The target is a bacterial MIP18 family-like domain-containing protein: MTDTAAKGPERSGGPSPEEVRKALRQVRDPEINLNIIDLGLVYDIEVNEGNVDIKMTLTSPGCPAGPEILSEAEQVVRGLEGVKQVNIDLVWEPYWTPERIDPKIRAFMGF

The starting design is a 72-residue minibinder: SNAEIRRVLEVAEANFEFHDKVADRRARILRAENGDGDPETERRIAELRARFRGYGEAQREVMLARARARAQ

Here is the predicted structure of the unmutated complex.
Amino acid sequence: MTDTAAKGPERSGGPSPEEVRKALRQVRDPEINLNIIDLGLVYDIEVNEGNVDIKMTLTSPGCPAGPEILSEAEQVVRGLEGVKQVNIDLVWEPYWTPERIDPKIRAFMGF
Amino acid sequence: SNAEIRRVLEVAEANFEFHDKVADRRARILRAENGDGDPETERRIAELRARFRGYGEAQREVMLARARARAQ
Repeated sequence: MTDTAAKGPERSGGPSPEEVRKALRQVRDPEINLNIIDLGLVYDIEVNEGNVDIKMTLTSPGCPAGPEILSEAEQVVRGLEGVKQVNIDLVWEPYWTPERIDPKIRAFMGF
Repeated sequence: SNAEIRRVLEVAEANFEFHDKVADRRARILRAENGDGDPETERRIAELRARFRGYGEAQREVMLARARARAQ
């Protein structure tokens, strides 16, 4: 029984990391009312042959909307063509700060 | 080190300020929608502010715990 060596490309059969990022813009933090990409919550997106691994955080570990946000993130990514599995790693390091908010939006908010 | 802890506290303060500003904006919206002085609206605003203050406190606790662990 021989395992095929992992190639590690994001090409045919799965979405690109940029396509995943675009889909994640549909997911909002209901307390802040900004999508999770603009809010700077998504730290990393890796795609390997339809296996999507996302590293992300929340603005606070105390936010009760966390489970809903994570569930929506998984749902929108799983809906992309070619996605086989989605793994979301919720991390607290590095910590989120307002400086992670999209610069144009951060300026409008006064941060 | 003292410098690292001070930097962490400065970032934590920025996070508090962010959550306070969001709570303030939502409080203004609630009052605009429901009328000034409505007792139920003021109760909802107080709960909202306490919730957002809690978000800042939780974040600060995590940041300080990690900074202290790195200092070991």

The site consists mostly of loops. Target I32, W96, P98, I101 and F111 form a hydrophobic patch, and target T59 through P64 offer small side chains and accessible backbone. The target also presents aromatic W92 and Y95 and acidic E31, E93 and E99. The binder meets this surface with two helices.

Nothing here has been assayed: the structures and all effects on binding are a model's predictions. Each mutant is made from and compared with the incumbent, the best design so far. Residues belong to the binder unless marked as the target's.

Problem. What do V11L and H19S, both in helix 1, do to the starting design?

Solution. Predicted binding is weaker. V11 rests on target Y95 and T97, whereas leucine keeps only the threonine contact. The short serine loses H19's packing and hydrogen bond with target T59. Either loss could outweigh the contacts gained elsewhere.

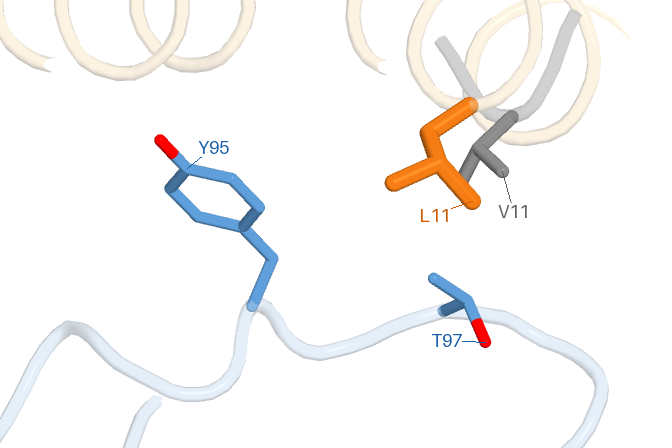
V11L beside target Y95 and T97, with the old side chain gray, the new one orange and target residues blue. The close-ups each come from a single predicted structure, whose polar contacts are dashed; the text counts only contacts that most of the models share.

Problem. How does F18W in helix 1 fare alongside R51N and Q59W in helix 2?

Solution. The mutant has weaker predicted binding. W18 keeps the hydrophobic patch and adds target L39, but N51 and R26 no longer form salt bridges with target E31. W59 trades a hydrogen bond for wider packing, and H19 leaves target T59. The added packing apparently fails to repay the polar losses.

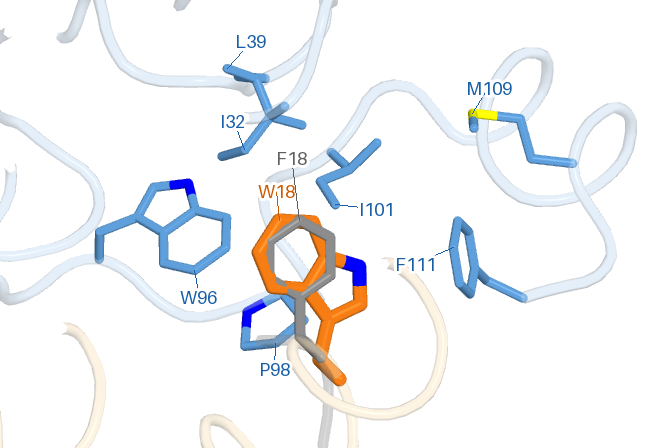
F18W among target I32, L39, W96, P98, I101 and F111.

Problem. What follows from A14W and F18M in helix 1 with Y55S in helix 2?

Solution. Predicted binding is far weaker, and the binder cannot be placed reliably. In the incumbent, F18 covers the hydrophobic patch, while Y55 lies along target G62 to P64 and hydrogen-bonds to target E31. Removing both rings is a plausible cause, though A14W may contribute.

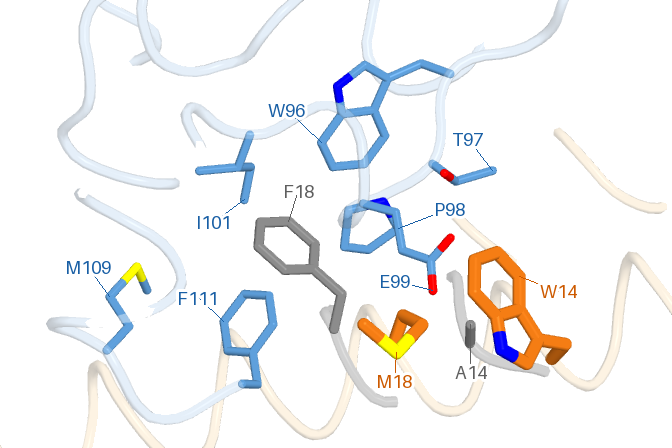
F18M and A14W near target W96, P98, E99 and F111.

Problem. Suppose helix 1 takes V8F and V11I, and helix 2 takes R66M. What changes?

Solution. Predicted binding is about the same, so the incumbent stays. F8 leans more fully on target Y95, and I11 keeps valine's partners. M66 loses the salt bridge to target E93 but packs against target W92, E93 and Y95, while Q59 loses its hydrogen bond to the target W96 backbone. Gains and losses may cancel.

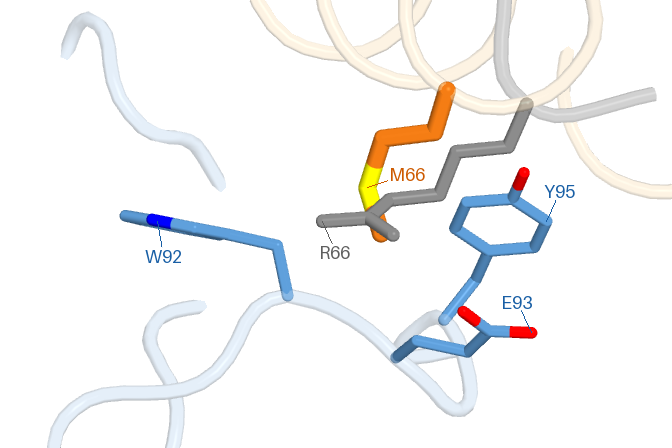
R66M beside target W92, E93 and Y95.

Problem. What does R51I in helix 2 do alone?

Solution. It makes predicted binding weaker. Arginine pairs with target E31, whereas the shorter, uncharged isoleucine finds no lasting partner. Y55 also loses its packing against target S60. The salt bridge appears worth keeping.

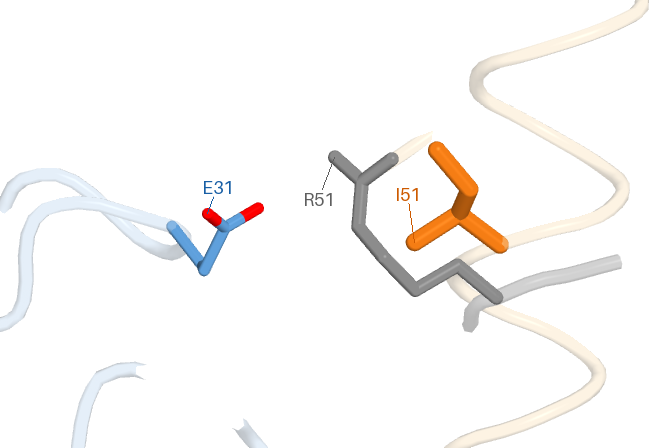
R51I beside target E31.

Problem. How do F18I in helix 1 and Q59M in helix 2 fare together?

Solution. Predicted binding becomes much weaker, with no trustworthy bound arrangement. Branched isoleucine may cover the hydrophobic patch less well than a flat ring, and methionine cannot replace glutamine as a hydrogen-bond donor to target W96. Their effects cannot be separated here.

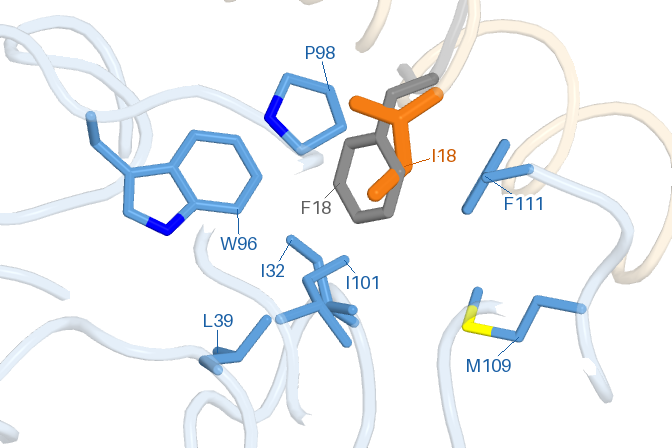
F18I among target I32, W96, P98, I101 and F111.

Problem. N15Q lengthens a helix 1 amide by one carbon. What is the result?

Solution. The result is weaker predicted binding. Q15 preserves the hydrogen bond to the target W96 backbone, but Q59 loses its own. The longer amide may crowd this spot, although other mutants lose that Q59 bond without a net penalty.

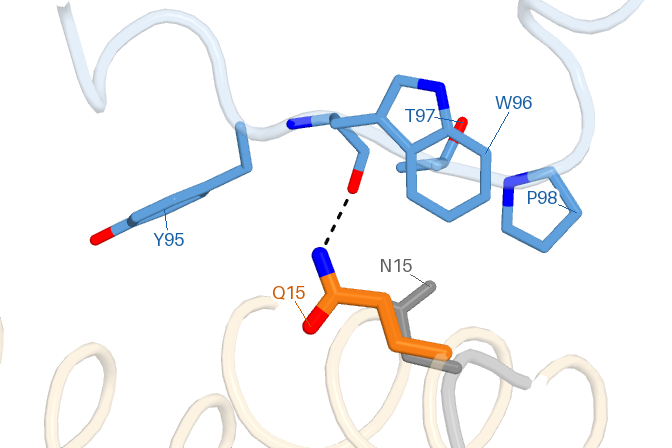
N15Q near target Y95, W96, T97 and P98.

Problem. What happens with R70K, near the end of helix 2?

Solution. Predicted binding is essentially unchanged, and the replacement is not kept. The salt bridge to target E93 disappears, suggesting that this peripheral pairing contributes little.

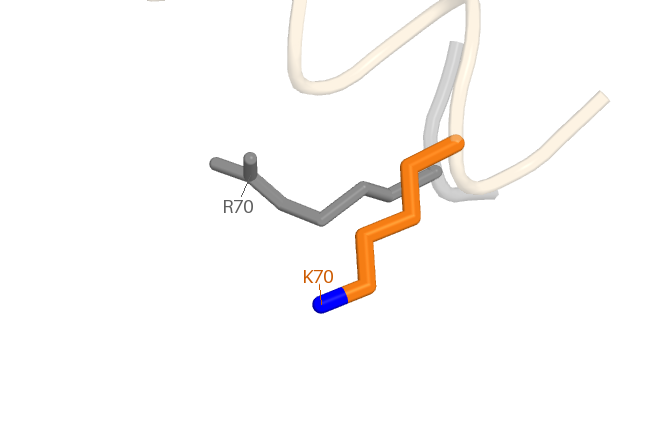
R70K, with the old binder overlaid on the new pose and no target residue near enough to draw.

Problem. What comes of H19W in helix 1 with G54S and Q59F in helix 2?

Solution. Predicted binding is stronger, and all three replacements enter the incumbent. W19 exchanges histidine's contacts with target T59 for packing against target I32. F59 gives up the backbone hydrogen bond, keeps target P61 and adds target Y95. V22, R25 and M63 gain packing too, though R26 loses its salt bridge.

More buried nonpolar surface may explain the gain. S54 makes no lasting contact but could steady the helix relative to glycine, so no single replacement earns the credit.

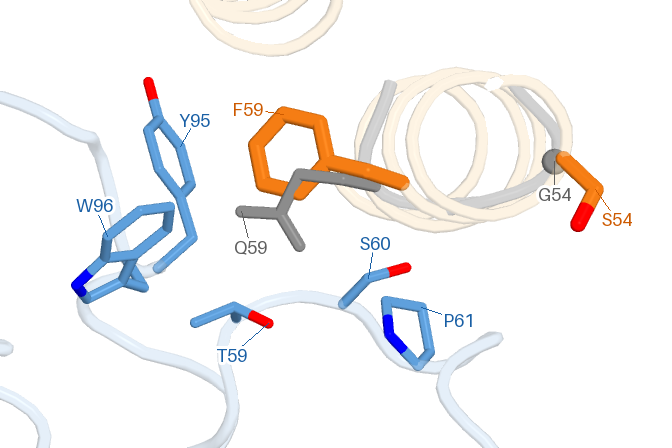
Q59F and G54S with target T59, S60, P61, Y95 and W96.

Problem. F18Y adds a hydroxyl to a helix 1 ring. How does the mutant compare?

Solution. Its predicted binding is far weaker. Tyrosine retains phenylalanine's partners and adds target T59, but W19, V22 and F59 lose target I32, F111 and Y95, respectively, as other contacts form. The hydroxyl may be costly to bury and may displace neighbouring side chains.

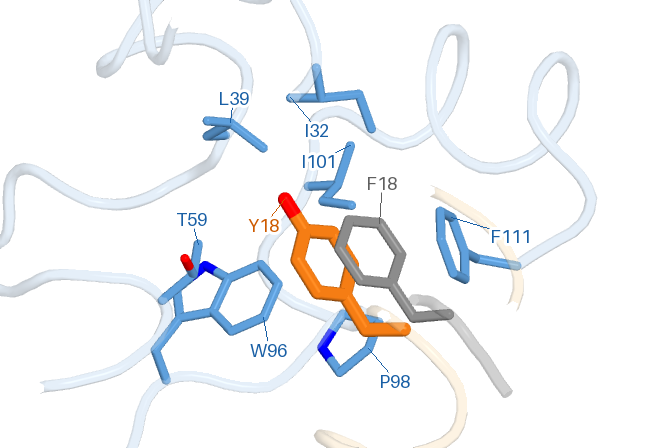
F18Y among target I32, T59, W96, P98, I101 and F111.

Problem. What does reversing a helix 2 charge with R66D do?

Solution. Much weaker predicted binding follows. In this incumbent R66 only grazes target W92 and E93, so their loss hardly explains the size of the drop. Repulsion between aspartate and target E93 is a likely addition.

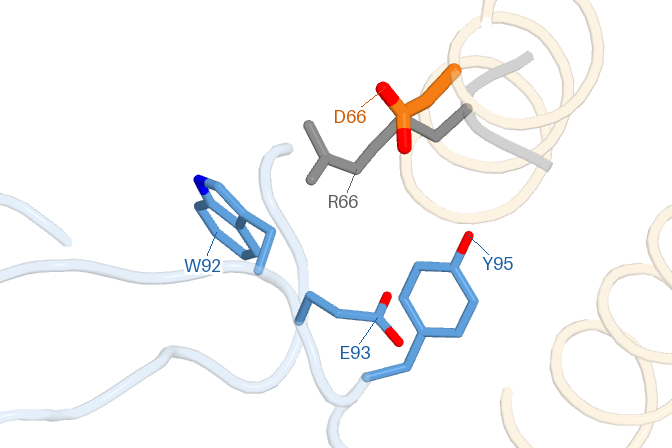
R66D near target W92, E93 and Y95.

Problem. How do A14K in helix 1 and A58S in helix 2 affect the design?

Solution. They give stronger predicted binding, and both are carried forward. A14 merely brushes target P98, whereas lysine reaches target E99 to form a salt bridge. S58, like alanine, only skims target S60 to G62. R7, N15 and M63 also gain packing. The new charge pair is the most visible explanation, but it is not tested alone.

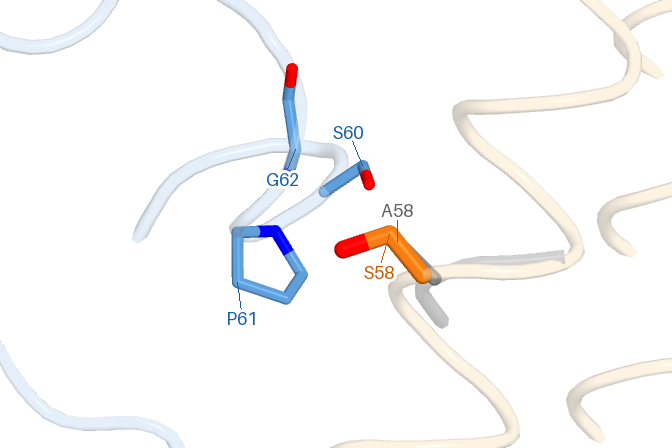
A58S beside target S60, P61 and G62.

Problem. What if V11M in helix 1 accompanies the reversion S58A in helix 2?

Solution. Predicted binding turns weaker. Both positions keep their partners, so their own contacts do not explain it. Elsewhere, R7 and F59 lose target Y95 and N15 loses its packing against target W96, while contacts with target E31 and T59 appear. Either replacement might shift how the binder sits.

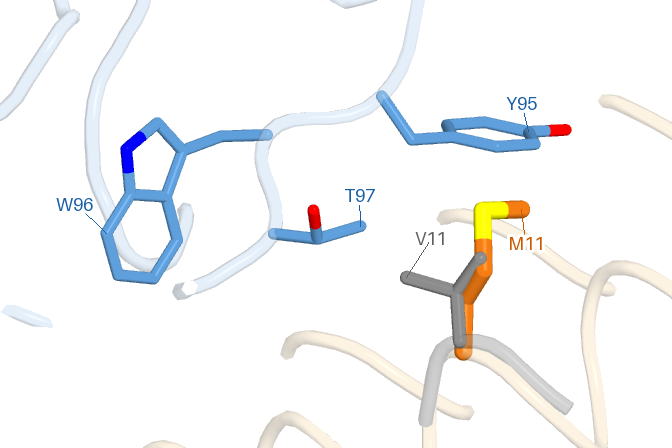
V11M beside target Y95, W96 and T97.

Problem. What is the effect of N15H in helix 1?

Solution. Predicted binding is stronger, making this mutant the incumbent. Just before the replacement, N15 only packs against target W96. Histidine keeps that contact and hydrogen-bonds to the backbones of target T59 and W96, while R26 gains a bond to the target E31 backbone. The rigid ring seems to span these loops better than either amide.

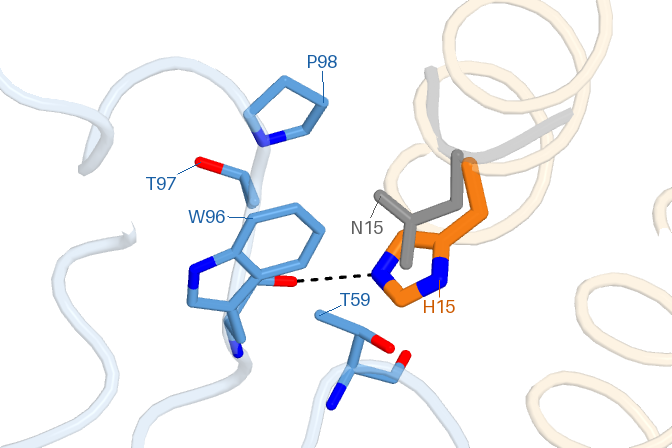
N15H among target T59, W96, T97 and P98.

Problem. How does the new incumbent respond to F18V in helix 1?

Solution. Predicted binding is far weaker, and no dependable complex emerges. Valine is hydrophobic but probably too small to stretch across the patch from target I32 to F111 as phenylalanine does.

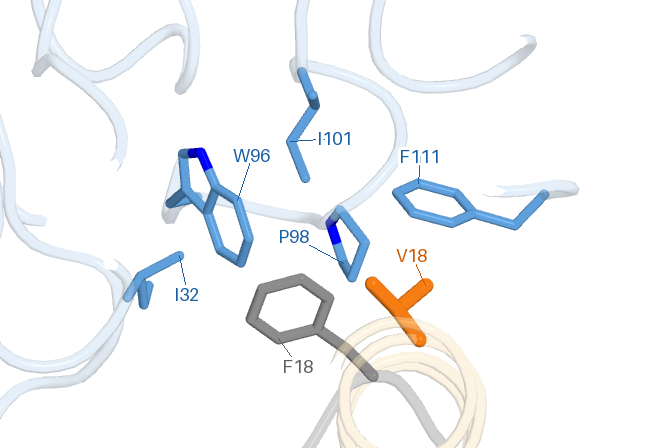
F18V with target I32, W96, P98, I101 and F111.

Problem. What results from R51L and R66S, both in helix 2?

Solution. The pair leaves predicted binding weaker. Position 51 loses its salt bridge to target E31, and position 66 loses both its bridge to target E93 and its packing against target W92. R26 also releases the target E31 backbone. This fits the earlier R51I result, though each replacement's share is unknown.

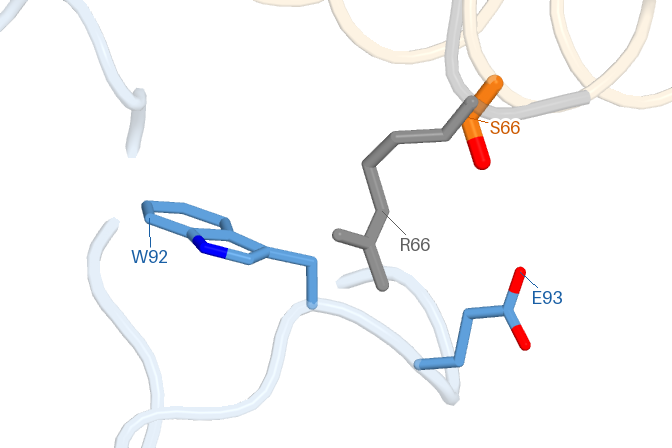
R66S near target W92 and E93.

The best design overall carries A14K, N15H, H19W, G54S, A58S and Q59F. Its interface is modelled with confidence, and its predicted binding is far stronger than the starting design's.

Its sequence is: SNAEIRRVLEVAEKHFEFWDKVADRRARILRAENGDGDPETERRIAELRARFRSYGESFREVMLARARARAQ

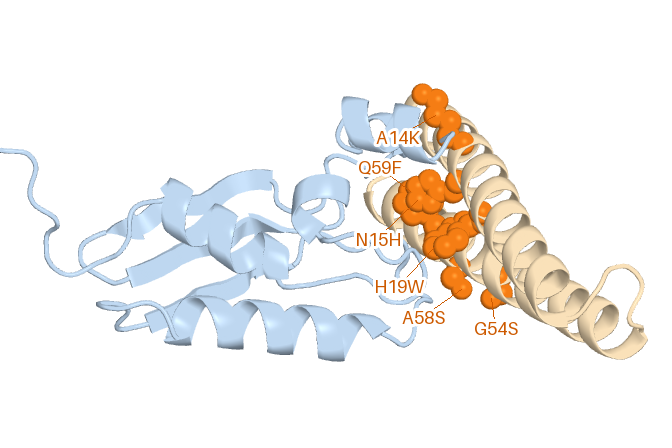
The final complex, with the target pale blue, the binder pale orange and side chains that differ from the start as orange spheres.

The predictions favor phenylalanine at binder position 18 on the hydrophobic patch, with histidine at 15 linking the backbones of target T59 and W96. They also favor aromatic W19, Y55 and F59, although that evidence comes from combined replacements, as does the support for serine at 54 and 58. Beta-branched valine or isoleucine appears to suit position 11, against target Y95 and T97.

Around this core, the predictions favor long, positive side chains facing acids: R51 at target E31, R66 at target E93 and probably K14 at target E99. The R70 salt bridge seems dispensable. They disfavor shrinking F18 or adding a hydroxyl to it, placing glutamine at 15, removing the charge at 51 and putting an acid at 66.